The starting design is a 122-residue nanobody that lies across the strands, loops and helical face of its target, a HicB family antitoxin from a type II toxin-antitoxin system in Chloroflexota (possibly just one domain of it). The structures described here, and every gain, loss or tie, come from computation rather than measurement.

Target sequence: MTRYRLPIEIQFLEEGYYLATSPALPGFLVQAETVEEVLRLAPGVAQRLIEAMREKGVPLPQALQSIEPPFHAELLVPV

Starting nanobody, numbered sequentially along the chain: QVQLAESGGGLVQAGGSLRLSCAASGRTSDIGIMGWFRQAPGKERDFVAGILLLVGSTYYADSVKGRFTITRDNYKNTLYLQMDSLKPEDTAVYYCKGIYWDYSSNRPEYVWGQGTLVTVSS

In silico complex, binder last:
């Protein structure tokens, strides 16, 4: 199984919900009412987009780096 | 370029139903998100319902949960909003919105339809 590092940027839209994009994966779009829901949905959307690119013979972006252990992650912690 | 066109608005009695359609045309393969918004007279535009097209996940404003259902057709070019148990407070112009990735500018772009009026009488 290949794993990729997917940096995401989450912004709040004036219509009152969040949009995630990725500098490493053009076309990645996730929208939800909360940051937590964006984070929950993001892996599945990214996986489907990568699968669709492979099916169409589109090369993955070079900025999308495959990774091996040890993994590094960051969390958003509400208090 | 993407264009959206809404249809299906009209006058309906409270408790009734309507089905709105949003036809997408142009370079529709890049659309990642579609949704419905509404604007009542003198109010700000409010979110109603949305769908993530790649995975089919749907989400709704609290005020419409259980009454409205967002779906798309098998050909993926038309978005529907089934509105049941309509109330006078649902009276508004309903807008379809799309979010797509513009590969030439490398950023998300937004597109709105022209709107369709829904009037719910008591």
């Amino acid at each position: 199984m290949t794993r990729y590092r997917l940096p995401i940027e989450i912004q709040f839209l004036e219509e009152g919900y969040y949009l995630a994009t990725s500098p490493a994966l053009p076309g990645f779009l996730v929208q939800a009412e909360t940051v937590e829901e964006v984070l929950r949905l993001a892996p599945g959307v990214a996986q489907r987009l990568i699968e669709a690119m492979r099916e169409k013979g589109v090369p993955l972006p070079q900025a999308l780096q495959s990774i091996e252990p040890p993994f590094h992650a960051e969390l958003l912690v509400p208090v | 370029q993407v264009q959206l066109a809404e249809s299906g608005g009209g006058l309906v009695q409270a408790g009734g139903s309507l089905r709105l359609s949003c036809a997408a045309s142009g370079r529709t393969s890049d659309i990642g998100i579609m949704g419905w918004f509404r604007q009542a007279p003198g109010k700000e535009r409010d979110f109603v319902a949305g769908i993530l097209l790649l995975v089919g996940s749907t989400y709704y404003a609290d005020s419409v949960k259980g009454r409205f259902t967002i779906t798309r057709d098998n050909y993926k070019n038309t978005l529907y909003l089934q509105m049941d148990s309509l109330k006078p407070e649902d009276t508004a112009v309903y807008y379809c919105k799309g979010i797509y990735w513009d590969y030439s500018s490398n950023r998300p772009e937004y597109v709105w339809g022209q709107g369709t009026l829904v009037t719910v009488s008591s």

In CDR1, the binder's I33 rests on target residues L29, V30 and Q31. CDR2 reaches the helical face, with L52, L54 and V55 meeting the target's L41, V45, R48 and L49, while Y59 hydrogen-bonds to target Q31. CDR3 covers a largely nonpolar patch around target L19, T21, P26 and L29, and its K97 forms a salt bridge with target E15. Each trial mutates the incumbent, the best design so far, and is compared with it.

What happens with Y59H+Y103V+P108Q, spanning CDR2 and CDR3? The variant scores far below the incumbent. Y59 had bonded to target Q31, Y103 had leaned on target P26, and P108 had covered target L19 and T21. The mutant cannot be placed reliably, so its contacts are unknown, though a polar glutamine in place of a rigid proline may disturb the loop.

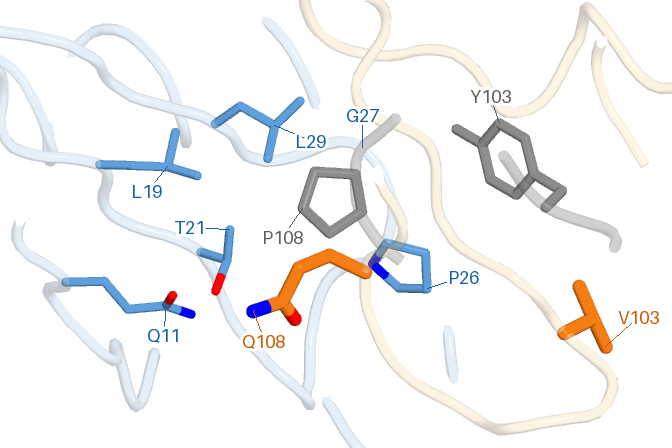
P108Q and Y103V near target L19, T21 and P26, with old side chains in gray, new ones in orange and target residues in blue. Here and below, any dashes link polar atoms that lie close in one sampled model; the text counts only contacts that most of the models share.

How does L52N+V55G+Y103T fare? It brings a large predicted loss, again without a trustworthy bound structure. The two CDR2 mutations remove nonpolar side chains that met target V30, L41 and V45, and Y103T removes the ring beside target P26. Lost hydrophobic contact is a plausible cause, but no single mutation can be blamed.

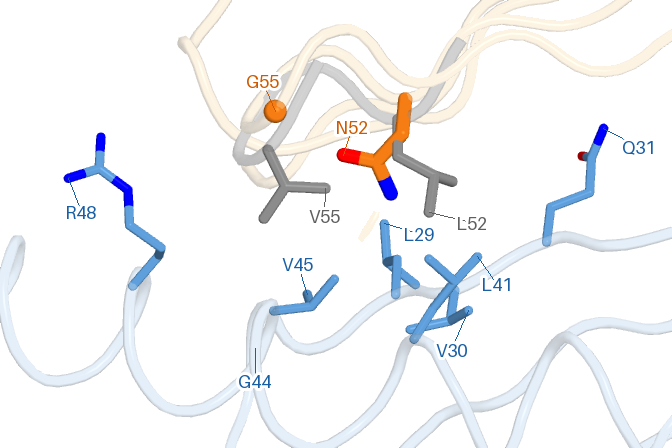
L52N and V55G with target V30, Q31, L41 and V45.

What about I33T+Y59T+Y103K, one mutation in each CDR? Computed binding stays about level, and the incumbent remains. T33 gives up target V30 but hydrogen-bonds to Q31, T59 only grazes target E37, and K103 finds no lasting partner. The binder's M34 and F47 gain backbone hydrogen bonds to target Q31 and E15, while its D62 comes near the like charge of target E33. Gains and losses may cancel, and neither tyrosine appears indispensable.

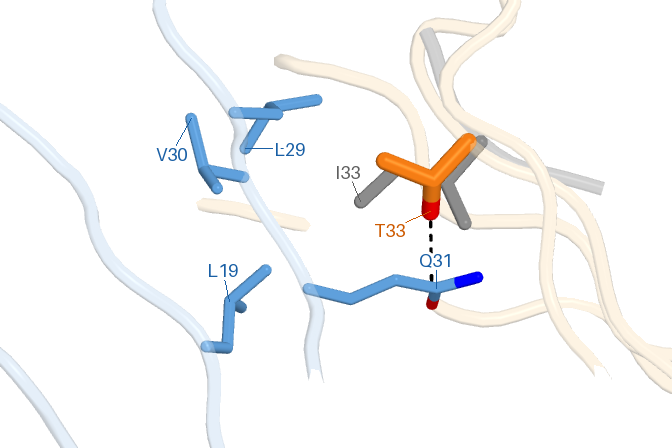
I33T beside target L29, V30 and Q31.

Where does I33L+Y59L+P108K land? It comes out far behind in the prediction. Leucine at 59 cannot make the tyrosine's hydrogen bond to target Q31, and lysine at 108 brings a charge where proline met target L19 and T21. With no dependable model of the complex, these remain guesses at the cause.

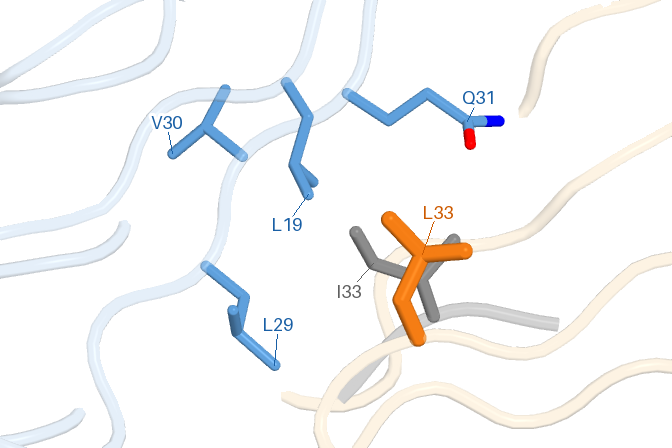
I33L beside target L29, V30 and Q31.

What comes of L52I+Y59H+K97R, in CDR2 and CDR3? Computed binding goes up, and this becomes the incumbent. I52 keeps only target V30 of the leucine's partners, and H59 trades target Q31 for A32. R97 preserves the salt bridge to target E15 but drops the hydrogen bond to Y17, and the binder's Y110 eases off target L19. These thinner contacts do not explain the gain.

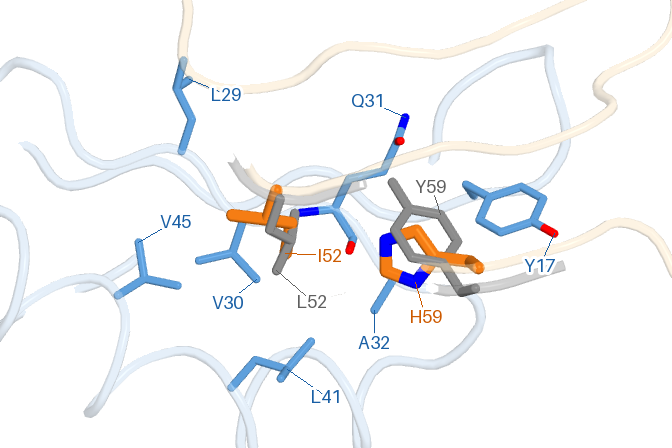
L52I and Y59H with target V30, Q31, A32 and L41.

What does S57H do on its own in CDR2? It is expected to help, and it is carried forward. Serine hardly reached target L41, whereas the histidine ring lies against this helix residue. The binder's H59 also gains contact and a hydrogen bond with target Q31. The larger side chain probably fills spare room and may steady its neighbor.

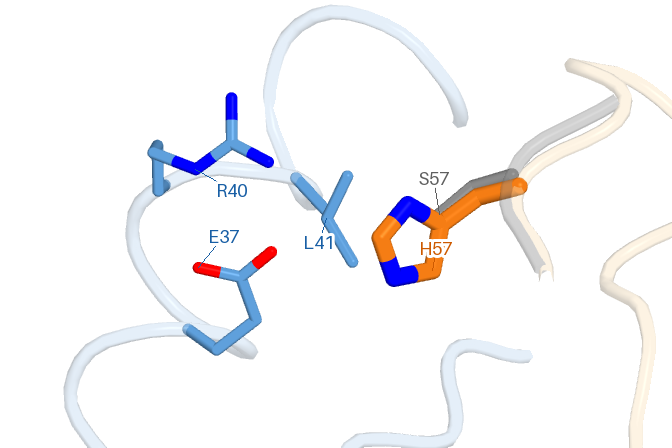
S57H next to target E37, R40 and L41.

How does I33L+L54W+W101Y compare, with all three CDRs altered? The predicted loss is large. L33 keeps the same partners, and W54 spreads from target L49 onto V45, R48 and A52. Y101, however, holds only target P26, where tryptophan also covered T21 and G27. Wider contact on the helical face does not rescue the design, perhaps because the CDR3 patch needs the broader ring.

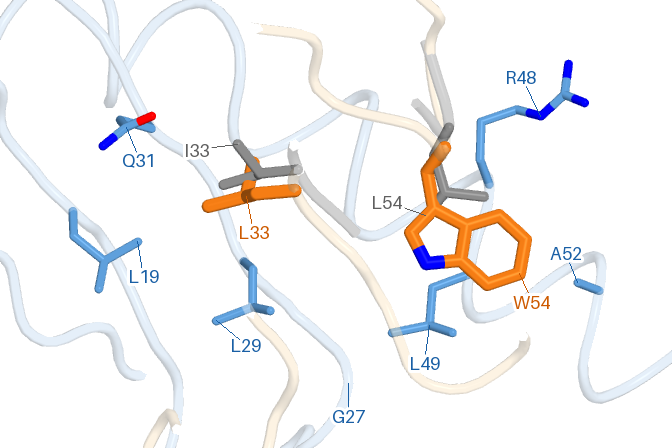
L54W and I33L with target L29, Q31, R48, L49 and A52.

What follows from I52G+Y100R+Y110R, in CDR2 and CDR3? This variant scores below the incumbent. G52 lets go of target V30, and R100 merely brushes target L29, as the tyrosine did. R110 exchanges faint contact with target L13 and L19 for a salt bridge to E15, and the binder's W101 picks up target L29. The added ion pair may be poor compensation for stripping the side chain from position 52.

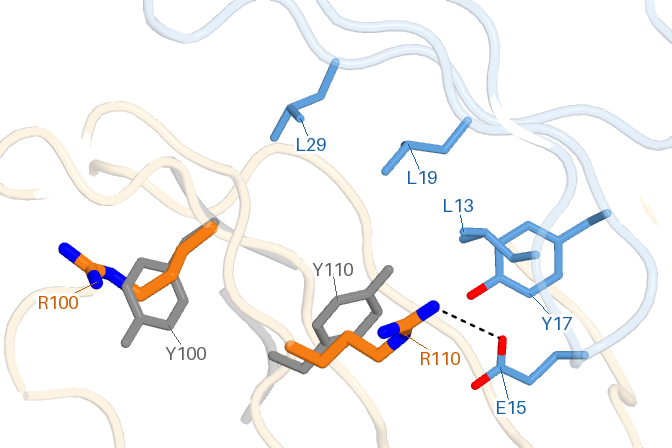
Y110R and Y100R with target L13, E15, L19 and L29.

And I33P+L54F+I99T, again one per CDR? Computed binding goes down sharply. P33 loses target V30, and the smaller, more polar T99 only skims the target L29 that isoleucine held. F54 adds contact and a backbone hydrogen bond with target R48, and H57 bonds to target E37, but I52 leaves target V30 and H59 shifts from target Q31 to E33. The binder seems to loosen its hold on the central strand.

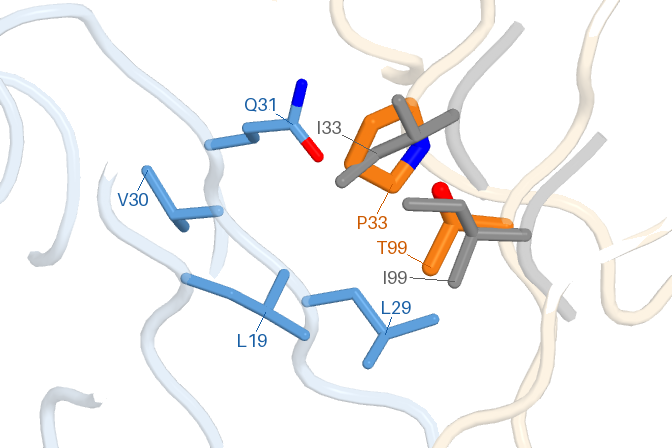
I33P and I99T with target L19, L29, V30 and Q31.

What is the effect of I33H+H57A+I99V, also spread across the CDRs? It is expected to hurt badly. H33 adds hydrogen bonds to the target backbone at L29 and Q31, but the shorter A57 and V99 scarcely reach target L41 and L29, respectively. The binder's I52 moves from target V30 to L41, and H59 loses target Q31. New hydrogen bonds apparently cannot make up for the lost fit.

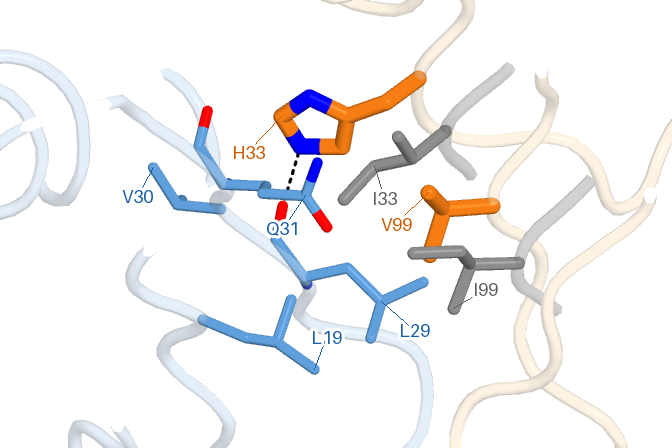
I33H and I99V with target L19, L29, V30 and Q31.

How about I33V+H59G+R97K, which trims a side chain in each CDR? It comes out ahead in the prediction and takes over as incumbent. V33 keeps target L29 and Q31, while G59 surrenders the histidine's contacts with target Y17 and Q31. K97 retains the salt bridge to target E15 and recovers the hydrogen bond to Y17.

The binder's M34 and F47 also form backbone hydrogen bonds to target Q31 and E15, just as they did with threonines at 33 and 59. Smaller residues at those positions may let the main chain settle closer, although the three mutations share the credit.

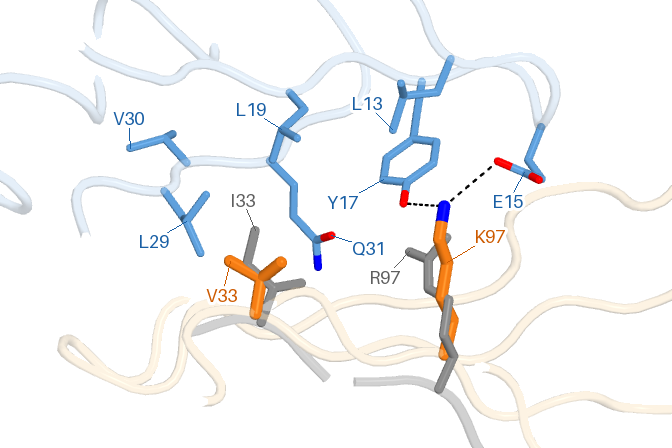
I33V and R97K with target E15, Y17, L29 and Q31.

What does H57I alone do in CDR2? The result is a predicted loss. Isoleucine touches target L41 just as histidine does, so the contacts do not account for the difference. A flat, polar ring may suit a site flanked by target E37 and R40 better than a branched hydrocarbon does.

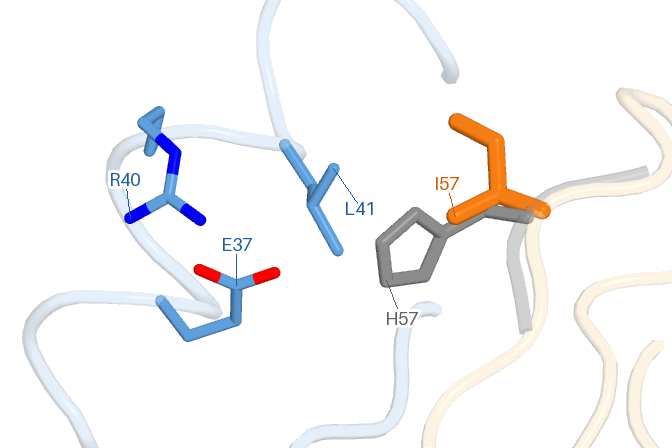
H57I next to target E37, R40 and L41.

Where does G50S+I51L+I99L, in CDR2 and CDR3, end up? It scores well below the incumbent. L99 still meets target L19 and L29, but S50 and L51 make no sustained contact, and the backbone hydrogen bond from position 51 to target Q31 disappears. So do the backbone bonds of M34 and F47, along with I52's contact with target V45. Even modest changes here may upset how the main chain lines up with the target.

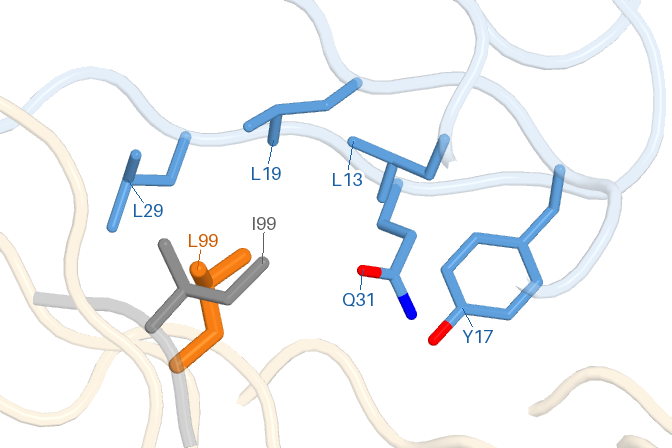
I99L with target L19, L29 and Q31.

What happens when CDR2 takes the single mutation I52D? Computed binding goes down. Isoleucine sat against target V30 and V45, while aspartate only glances off L29 and V45. The binder's I51 loses its backbone bond to target Q31, though A61 gains one to target E33. A carboxylate is probably costly to place among these nonpolar side chains.

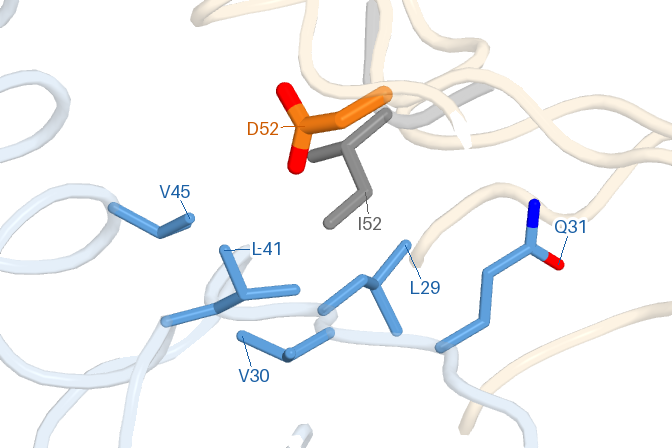
I52D with target L29, V30, L41 and V45.

How does the same mutation fare within V33I+I52D+G59Y? Here the predicted loss is large. I33 regains target V30, D52 again makes only faint contact, and Y59 hardly meets target Q31. Both M34 and I51 lose their backbone bonds to that glutamine. Since I52D alone costs less, restoring bulk at 33 and 59 appears to add a penalty, which cannot be divided between the two.

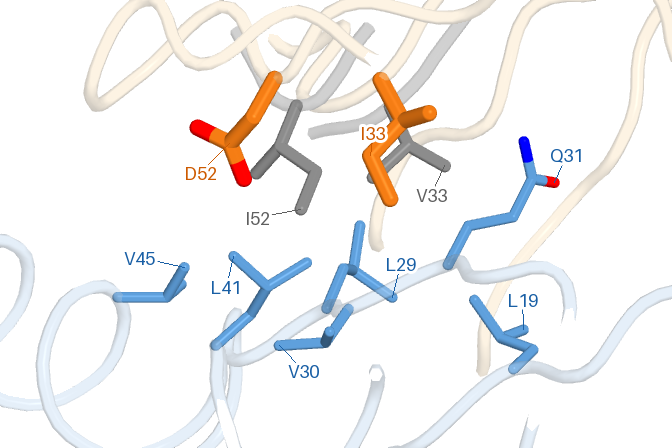
V33I and I52D with target L29, V30, Q31 and V45.

What does G32Q+I99F+Y100F bring to CDR1 and CDR3? It falls far behind in the prediction. Q32 reaches target G27 and L29, hydrogen-bonding to the G27 backbone, and F100 stays as marginal as the tyrosine. F99 keeps target L19 but loses L29, the binder's P108 and Y110 come away from L19, and I51 loses its bond to target Q31. The bulkier phenylalanine may crowd its neighbors off the patch.

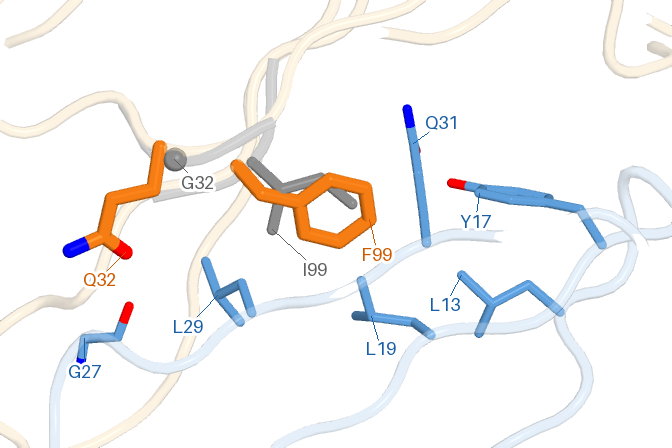
I99F and G32Q with target L19, G27 and L29.

The best design overall carries I33V+L52I+S57H+Y59G, with position 97 back at its original lysine. It scores far above the start, and its interface is modelled with confidence.

Final nanobody: QVQLAESGGGLVQAGGSLRLSCAASGRTSDIGVMGWFRQAPGKERDFVAGIILLVGHTGYADSVKGRFTITRDNYKNTLYLQMDSLKPEDTAVYYCKGIYWDYSSNRPEYVWGQGTLVTVSS

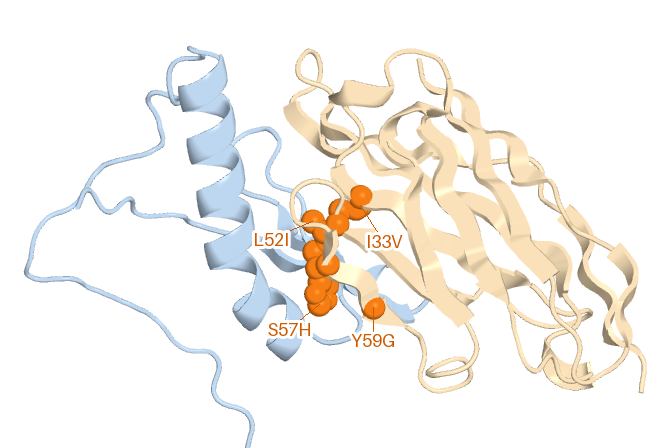
The whole final complex, with the target in pale blue, the binder in pale orange and side chains that differ from the start as orange spheres.

The predictions favor a binder whose main chain can hydrogen-bond to the target, from M34 and I51 to target Q31 and from F47 to target E15. Those bonds accompany a compact valine at 33 and glycine at 59, with G50 left in place. Against the helical face, the clearest preferences are a nonpolar side chain at 52, facing target V30 and V45, and histidine at 57, over target L41. L54 and V55 complete that surface.

In CDR3, the favored design keeps K97 paired with target E15 and Y17, isoleucine at 99 across target L19 and L29, a broad W101 over target T21, P26 and G27, and P108 on target L19 and T21. The framework's F37 and W112 also lie against target E15. The predictions argue against a negative charge at 52 and against renewed bulk at 33 and 59 together. They also discourage replacing I99, W101 or P108, though those were only changed alongside other mutations, and they give little reason to add a hydrogen bond or salt bridge at the expense of close nonpolar fit.